Mutations in a nanobody designed against a Nocardioides TIGR03086 family protein

The target was a TIGR03086 family protein from Nocardioides, possibly a single domain of it. The site spanned several helices and adjoining loops, with aromatic and aliphatic surfaces lying among charged side chains. The binder was a 125-residue nanobody.

Target sequence: MDLEDLTRAQDATATLLADFDTPDWERPSPCTDWDVEAVVRHLVVGERHFAESLRGTAGDAAELTAQVGEVPNADLPAAYAESSARLREALAAADPAATYPTGLGPVPPAVVLQLRTVEAIVHGWDAGRGVGRLLPVDDDVAERALDSSRALLEQVPPERSPFAPSVAVPDDATPLQRLVGLLGRDPFGSISG

Starting nanobody: EVQLVESGGGVVQPGGSLRLSCAASGFIFGIYSMYWYRQAAGIERELIAAITYDAFIKYVDSVKGRFTISRDNSENTMYLQMNSLRAEDTGLYYCARSKSPLDSLGPNIREYLSWGQGTLVTVSS

All structures and outcomes came from computational prediction, and none from an assay. Residues are numbered sequentially along each chain, not by an antibody scheme. Every mutation was made in the binder, whose three binding loops are called CDR1, CDR2 and CDR3.

1. The first mutant, p.Phe56Ile/p.Asp103Ala/p.Leu105Tyr/p.Tyr112Phe, altered CDR2 and CDR3. Binder Phe56 and Leu105 had both lain against target Trp34 and His42, while binder Asp103 formed a salt bridge with target Arg185 and binder Tyr112 rested on target Pro165. Relative to the starting design, predicted binding deteriorated sharply, and the mutant was dropped. No reliable pose was obtained. Reshaping two hydrophobic side chains around the same target residues may have spoiled the fit, but no mutation could be blamed individually.

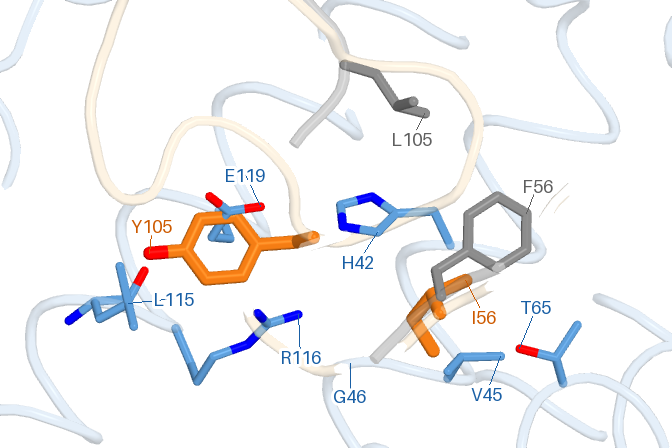
Mutations p.Leu105Tyr/p.Phe56Ile overlaid on the earlier pose, with old side chains gray, new ones orange and target residues, including His42, Val45 and Arg116, blue. Here and below, any dashes link polar atoms that lie close in one sampled model; the text goes by what most predictions agree on, which may be fewer bonds.

2. In p.Ile31Leu/p.Ile109Thr, the CDR1 isoleucine had contacted target Leu104, and the CDR3 isoleucine had only grazed target Thr32. The pair was predicted to leave the binder binding more tightly, and it became the running best. Both new residues kept those contacts, and binder Gly106 lost a backbone hydrogen bond to target Thr32, so the contacts did not explain the gain.

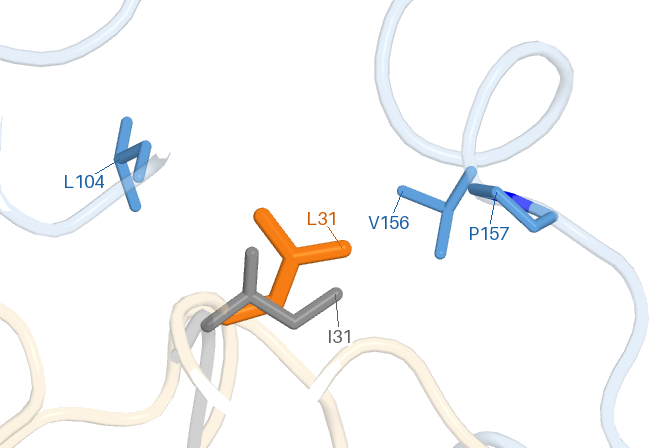
Mutation p.Ile31Leu with target Leu104, Val156 and Pro157.

3. Mutation p.Ala55Phe enlarged a CDR2 residue that sat against target His49 and Ala61 and hydrogen-bonded through its backbone to target Thr65. It left the modelled hold on the target looser than that of the running best and was not kept. Phenylalanine retained those contacts and reached target Gly103, while binder Tyr112 left target Pro165. Accommodating the ring may have shifted the binder at a cost elsewhere.

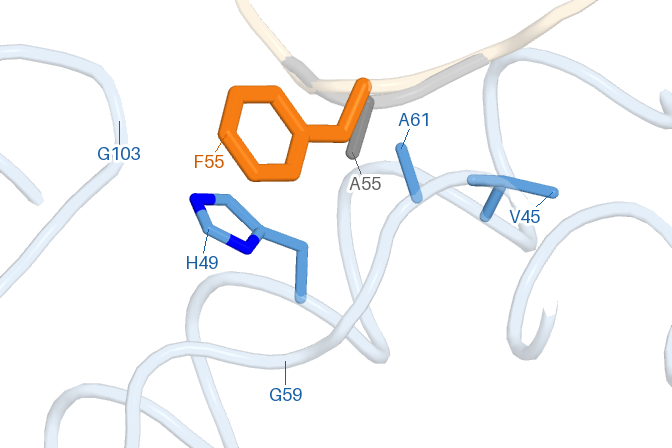
Mutation p.Ala55Phe with target His49, Ala61 and Gly103.

4. Mutant p.Ala55Pro/p.Lys58Phe changed the same alanine and a CDR2 lysine that lay along target Trp34 and Ala38. If tested, it would be expected to come out behind the running best, which was retained. Both new side chains kept their neighbours, but the backbone bond from position 55 to target Thr65 disappeared and nearby packing rearranged. Proline restricts the backbone and lacks an amide hydrogen, which might account for this, although its effect was not separated from that of the phenylalanine.

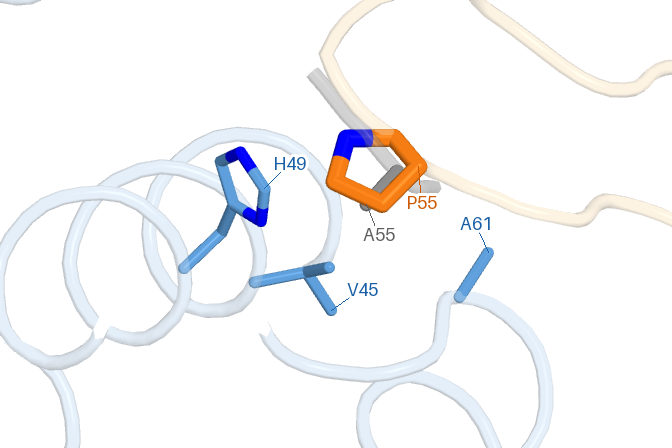
Mutation p.Ala55Pro with target Val45, His49 and Ala61.

5. In p.Asp54Gln/p.Leu102Lys, the CDR2 aspartate had made a hydrogen bond to target His42 and a salt bridge to target Arg116. The CDR3 leucine had nestled among target Leu104, Leu115 and Leu152. Computed binding deteriorated greatly, and the running best stood. The mutant could not be placed with confidence. Removing a charge pair and putting a charge into a leucine patch were both plausible causes.

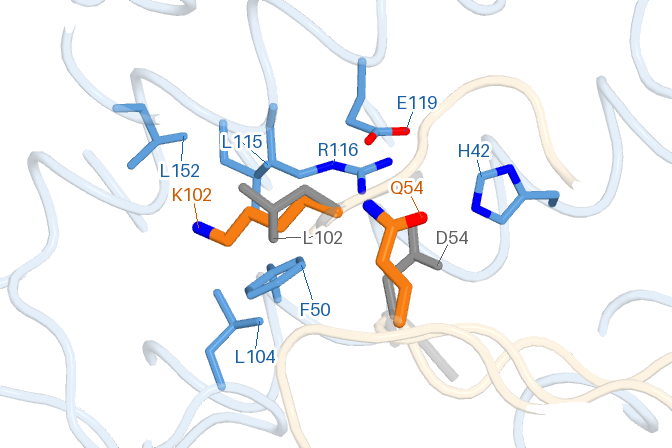
Mutations p.Asp54Gln/p.Leu102Lys overlaid on the earlier pose, with target His42, Leu104, Leu115 and Arg116.

6. Mutation p.Leu102Phe changed only the CDR3 residue facing that leucine patch. The binder was predicted to bind more tightly, and the mutation was carried forward. Phenylalanine lay against target Leu104 and Leu115 but no longer against Leu152. Its broad, flat ring probably fitted this nonpolar surface better, even without gaining partners.

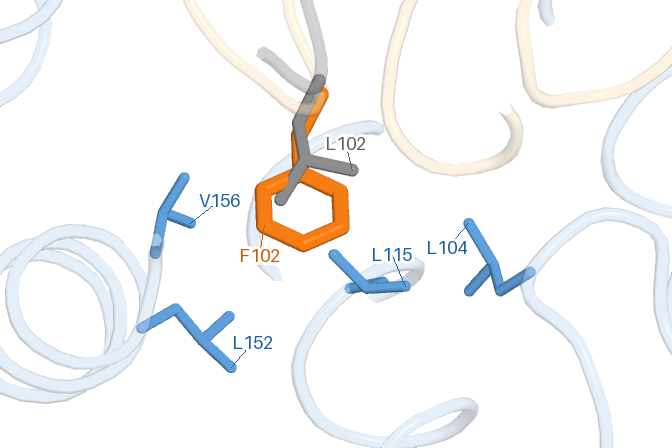
Mutation p.Leu102Phe with target Leu104, Leu115, Leu152 and Val156.

7. Mutant p.Lys99Pro/p.Phe102Trp replaced that phenylalanine and a CDR3 lysine that touched target Ala164. The computed hold on the target remained about as it was, and the running best did not change. Proline kept the lysine's contact, while tryptophan retained target Leu115 and traded Leu104 for Leu152, Leu153 and Val156. The patch seemed to accept a larger ring without rewarding it, unless the two mutations offset each other.

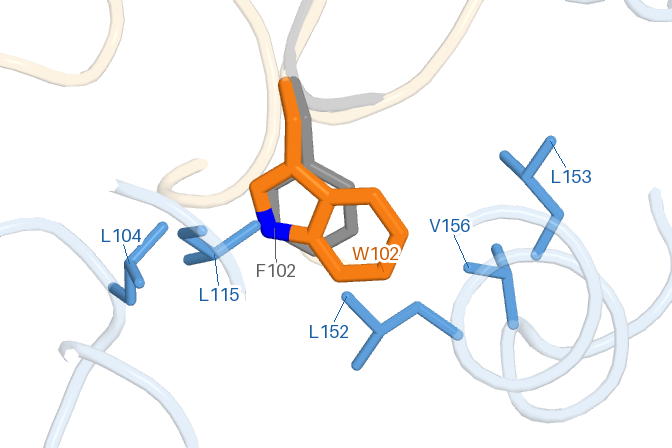
Mutation p.Phe102Trp with target Leu104, Leu115, Leu152, Leu153 and Val156.

8. Next came p.Tyr53Arg/p.Ala55Thr/p.Ile57Leu/p.Pro107Gln. Binder Tyr53 had contacted target Phe50 and Leu104 and hydrogen-bonded to target Glu119. The alanine and isoleucine both adjoined target Ala61, and the proline backbone bonded to target Thr32. In a test, this mutant would be expected to fall far behind the running best, and it was discarded. It gave no dependable pose. Disruption of the closely fitted CDR2 was a likely cause, though the mutations were not resolved individually.

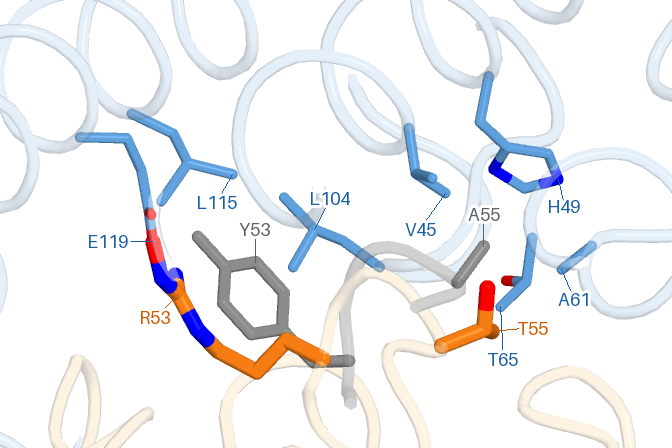
Mutations p.Tyr53Arg/p.Ala55Thr with target His49, Ala61, Leu104 and Glu119.

9. Mutation p.Gly30Leu added a side chain in CDR1, where glycine had only brushed target Gly103 and Leu104. Predicted binding deteriorated markedly relative to the running best, so glycine stayed. The binder adopted a different pose, with the leucine just reaching target Leu115. Glycine may have allowed a close approach or a backbone shape unavailable to leucine.

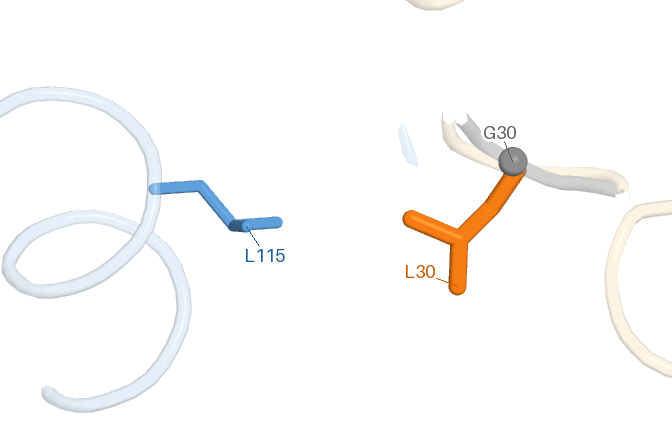
Mutation p.Gly30Leu near target Leu115, with the earlier binder overlaid on the mutant's pose.

10. Mutation p.Asp54Trp replaced the CDR2 aspartate that sat against target Gly46 and paired with target His42 and Arg116. The binder was predicted to bind far less tightly, and the mutation was rejected. No trustworthy pose emerged. As with the earlier glutamine, the charge opposite target Arg116 was gone, suggesting that a compact acid suited this position despite nearby target Glu119.

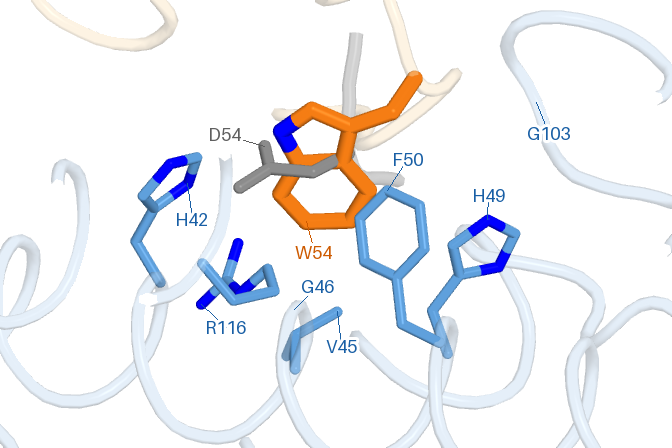
Mutation p.Asp54Trp with target His42, Gly46, Phe50 and Arg116.

11. Mutation p.Ala55Phe recurred, now in a binder carrying Phe102, with the alanine still against target His49 and Ala61. It left the modelled hold looser and was again set aside. The ring reached target Gly103 as before, but binder Leu31 lost target Leu104 and binder Tyr53 lost target Phe50. Extra bulk here again appeared to unsettle packing elsewhere.

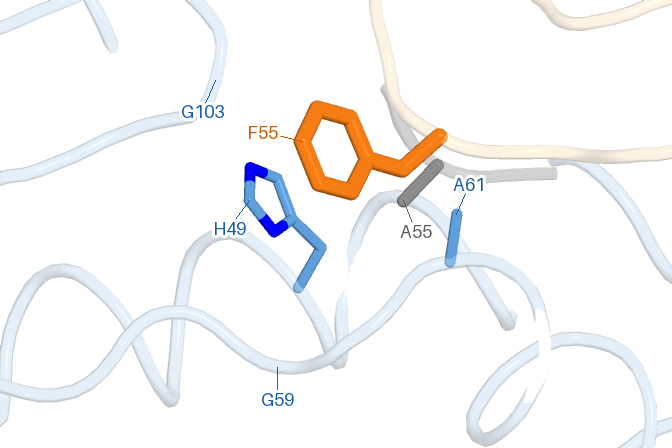
Mutation p.Ala55Phe with target His49, Gly59, Ala61 and Gly103.

12. Mutation p.Ser98Glu affected a CDR3 residue with no persistent target contact. If tested, it would be expected to come out ahead of the running best, and it was adopted. Glutamate made no lasting contact either. Binder Asp103 regained its salt bridge to target Arg185 and binder Thr52 and Ser104 met target Trp34, while CDR3 gave up contacts with target His123 and Thr32. The benefit was presumably indirect, arising from the shape of the loop.

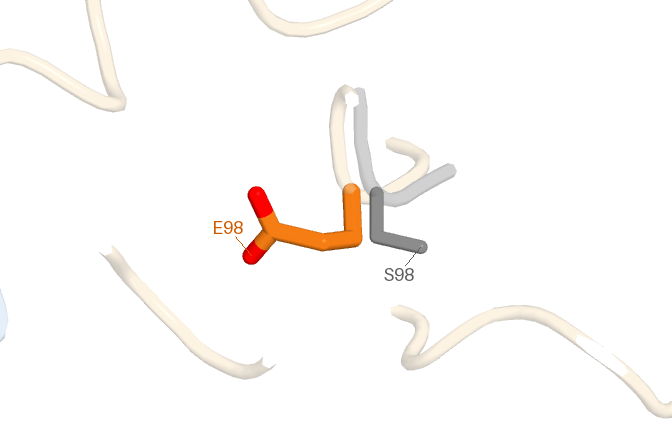
Mutation p.Ser98Glu, with no target residue near enough to be drawn.

13. Mutation p.Leu105Ile altered a CDR3 residue that touched target Cys31 and Trp34 and shared a backbone hydrogen bond with target Thr32. Predicted binding persisted essentially unchanged, and leucine was retained. Isoleucine added target His42 and His123, and its backbone bonded to target Arg185 instead. Losses elsewhere, including the contact of binder Phe102 with target Leu104, may have cancelled these gains.

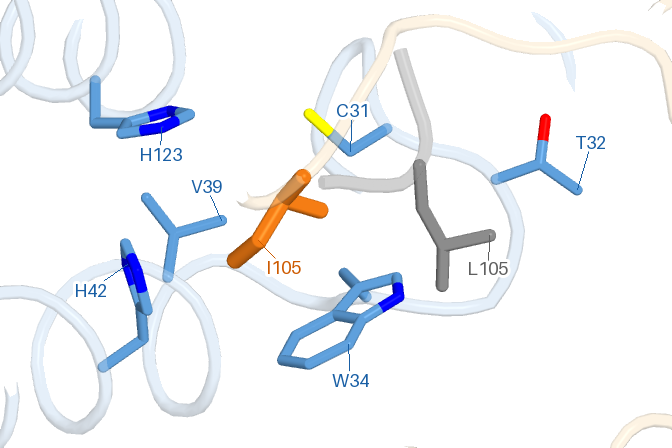
Mutation p.Leu105Ile with target Cys31, Trp34, His42 and His123.

14. Mutant p.Ile28Phe/p.Tyr32His/p.Pro101Tyr/p.Leu105Ile combined that exchange with three others. In CDR1, Ile28 had rested on target Pro157 and Tyr32 had skimmed target Val156, while Pro101 in CDR3 lay against target Leu153 and Val156. The binder was predicted to bind much less tightly, and nothing was kept. Neither new CDR1 residue held a contact, and binder Tyr101 turned to target Leu152 and Phe163. Because p.Leu105Ile alone had been neutral, the loss probably involved the other mutations.

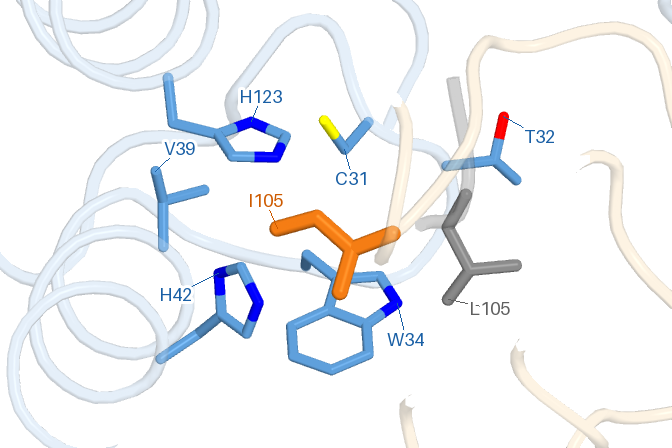
Mutation p.Leu105Ile with target Cys31, Thr32, Trp34 and Val39.

15. In p.Gly26Asn/p.Gly106Pro/p.Arg110Glu/p.Glu111Asp, the first mutation lay in CDR1 and the rest in CDR3. Only binder Gly106 had made a steady contact, a backbone hydrogen bond to target Thr32. The set left the predicted hold tighter and became the running best. Proline preserved the bond, binder Thr109 settled against target Thr32, and binder Glu110 came near the like-charged target Asp33. Proline may have stiffened the loop in a useful shape, but no mutant isolated it.

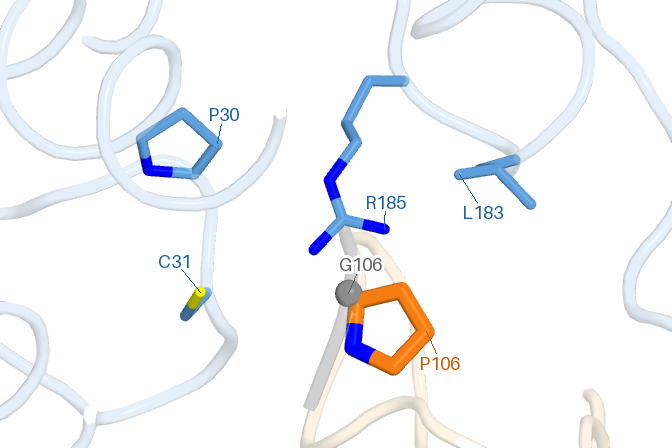
Mutation p.Gly106Pro with target Pro30, Cys31, Leu183 and Arg185.

16. Mutant p.Lys58Gln/p.Glu110Arg replaced the CDR2 lysine on target Trp34 and Ala38 and reverted the glutamate near target Asp33. It would be expected to test far behind the running best and was not pursued. Glutamine kept only target Trp34, arginine found no stable partner, and CDR1 lost contacts with target Pro157 and Glu159. The lysine's reach or charge may have mattered, but the reversion could also have contributed.

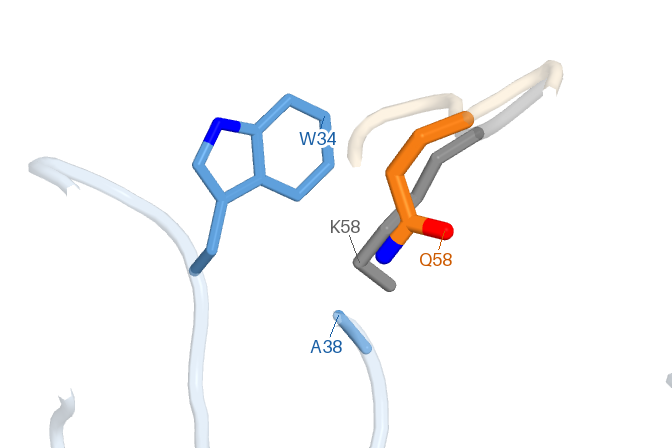
Mutation p.Lys58Gln with target Trp34 and Ala38.

17. Mutation p.Ala55Ser added a hydroxyl to the CDR2 residue that adjoined target His49 and Ala61 and bonded through its backbone to target Thr65. Computed binding deteriorated steeply, and alanine was retained. Serine formed a hydrogen bond to target His49, but the backbone bond was lost, as was that between binder Leu105 and target Thr32. The new bond apparently did not repay these losses and the cost of burying a polar group.

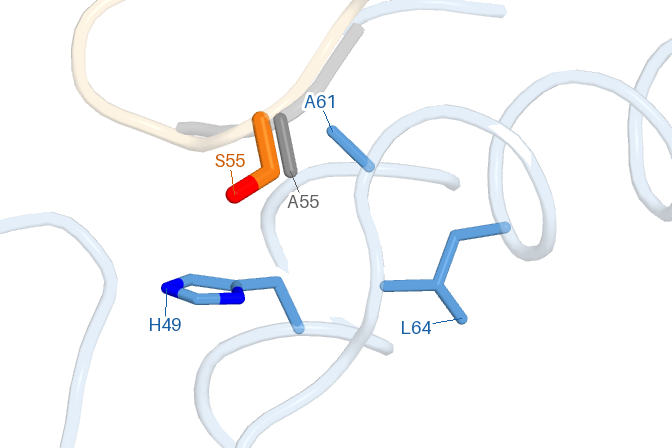
Mutation p.Ala55Ser with target His49, Ala61 and Leu64.

The best design overall was mutant 15, which was predicted to bind far better than the start. It carried p.Gly26Asn/p.Ile31Leu/p.Ser98Glu/p.Leu102Phe/p.Gly106Pro/p.Ile109Thr/p.Arg110Glu/p.Glu111Asp, and its interface was modelled with confidence.

Final nanobody: EVQLVESGGGVVQPGGSLRLSCAASNFIFGLYSMYWYRQAAGIERELIAAITYDAFIKYVDSVKGRFTISRDNSENTMYLQMNSLRAEDTGLYYCAREKSPFDSLPPNTEDYLSWGQGTLVTVSS

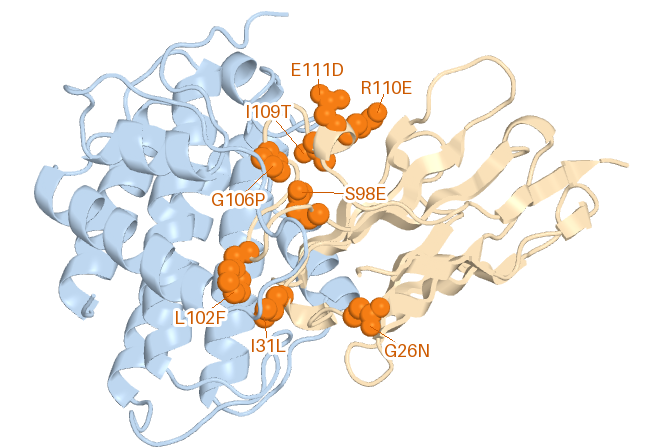
The final complex, with the target pale blue, the binder pale orange and side chains that differ from the start shown as orange spheres.

The predictions favored leaving CDR2 intact, since every mutant that altered it fell behind. Single mutations supported a compact acid at binder position 54, facing target His42 and Arg116, and a small nonpolar alanine at 55, against target His49 and Ala61. Support for the neighbouring residues came only from contacts and combined mutations. Binder Tyr53 offered a ring to target Phe50 and a hydrogen bond to target Glu119, binder Phe56 and Lys58 covered target Trp34, and binder Ile57 lay along the helix bearing target Thr65.

In CDR3, the predictions favored an aromatic residue at 102 on the target's leucine patch, with phenylalanine sufficient, and leucine or isoleucine at 105 beside target Trp34. They also favored glutamate at 98, although it made no steady contact. The best model paired binder Asp103 with target Arg185 and used the backbone around binder Pro106 to hydrogen-bond to target Thr32. In CDR1, it kept glycine at 30 and an aliphatic residue at 31 against target Leu104.

The predictions disfavored bulk or a hydroxyl at binder position 55, loss of the acid at 54 and leucine at 30. Less certainly, they argued against a positive charge at 53 or 102 and against replacing binder Lys58. New contacts at a mutated residue were a poor guide to predicted binding when existing ones were lost elsewhere.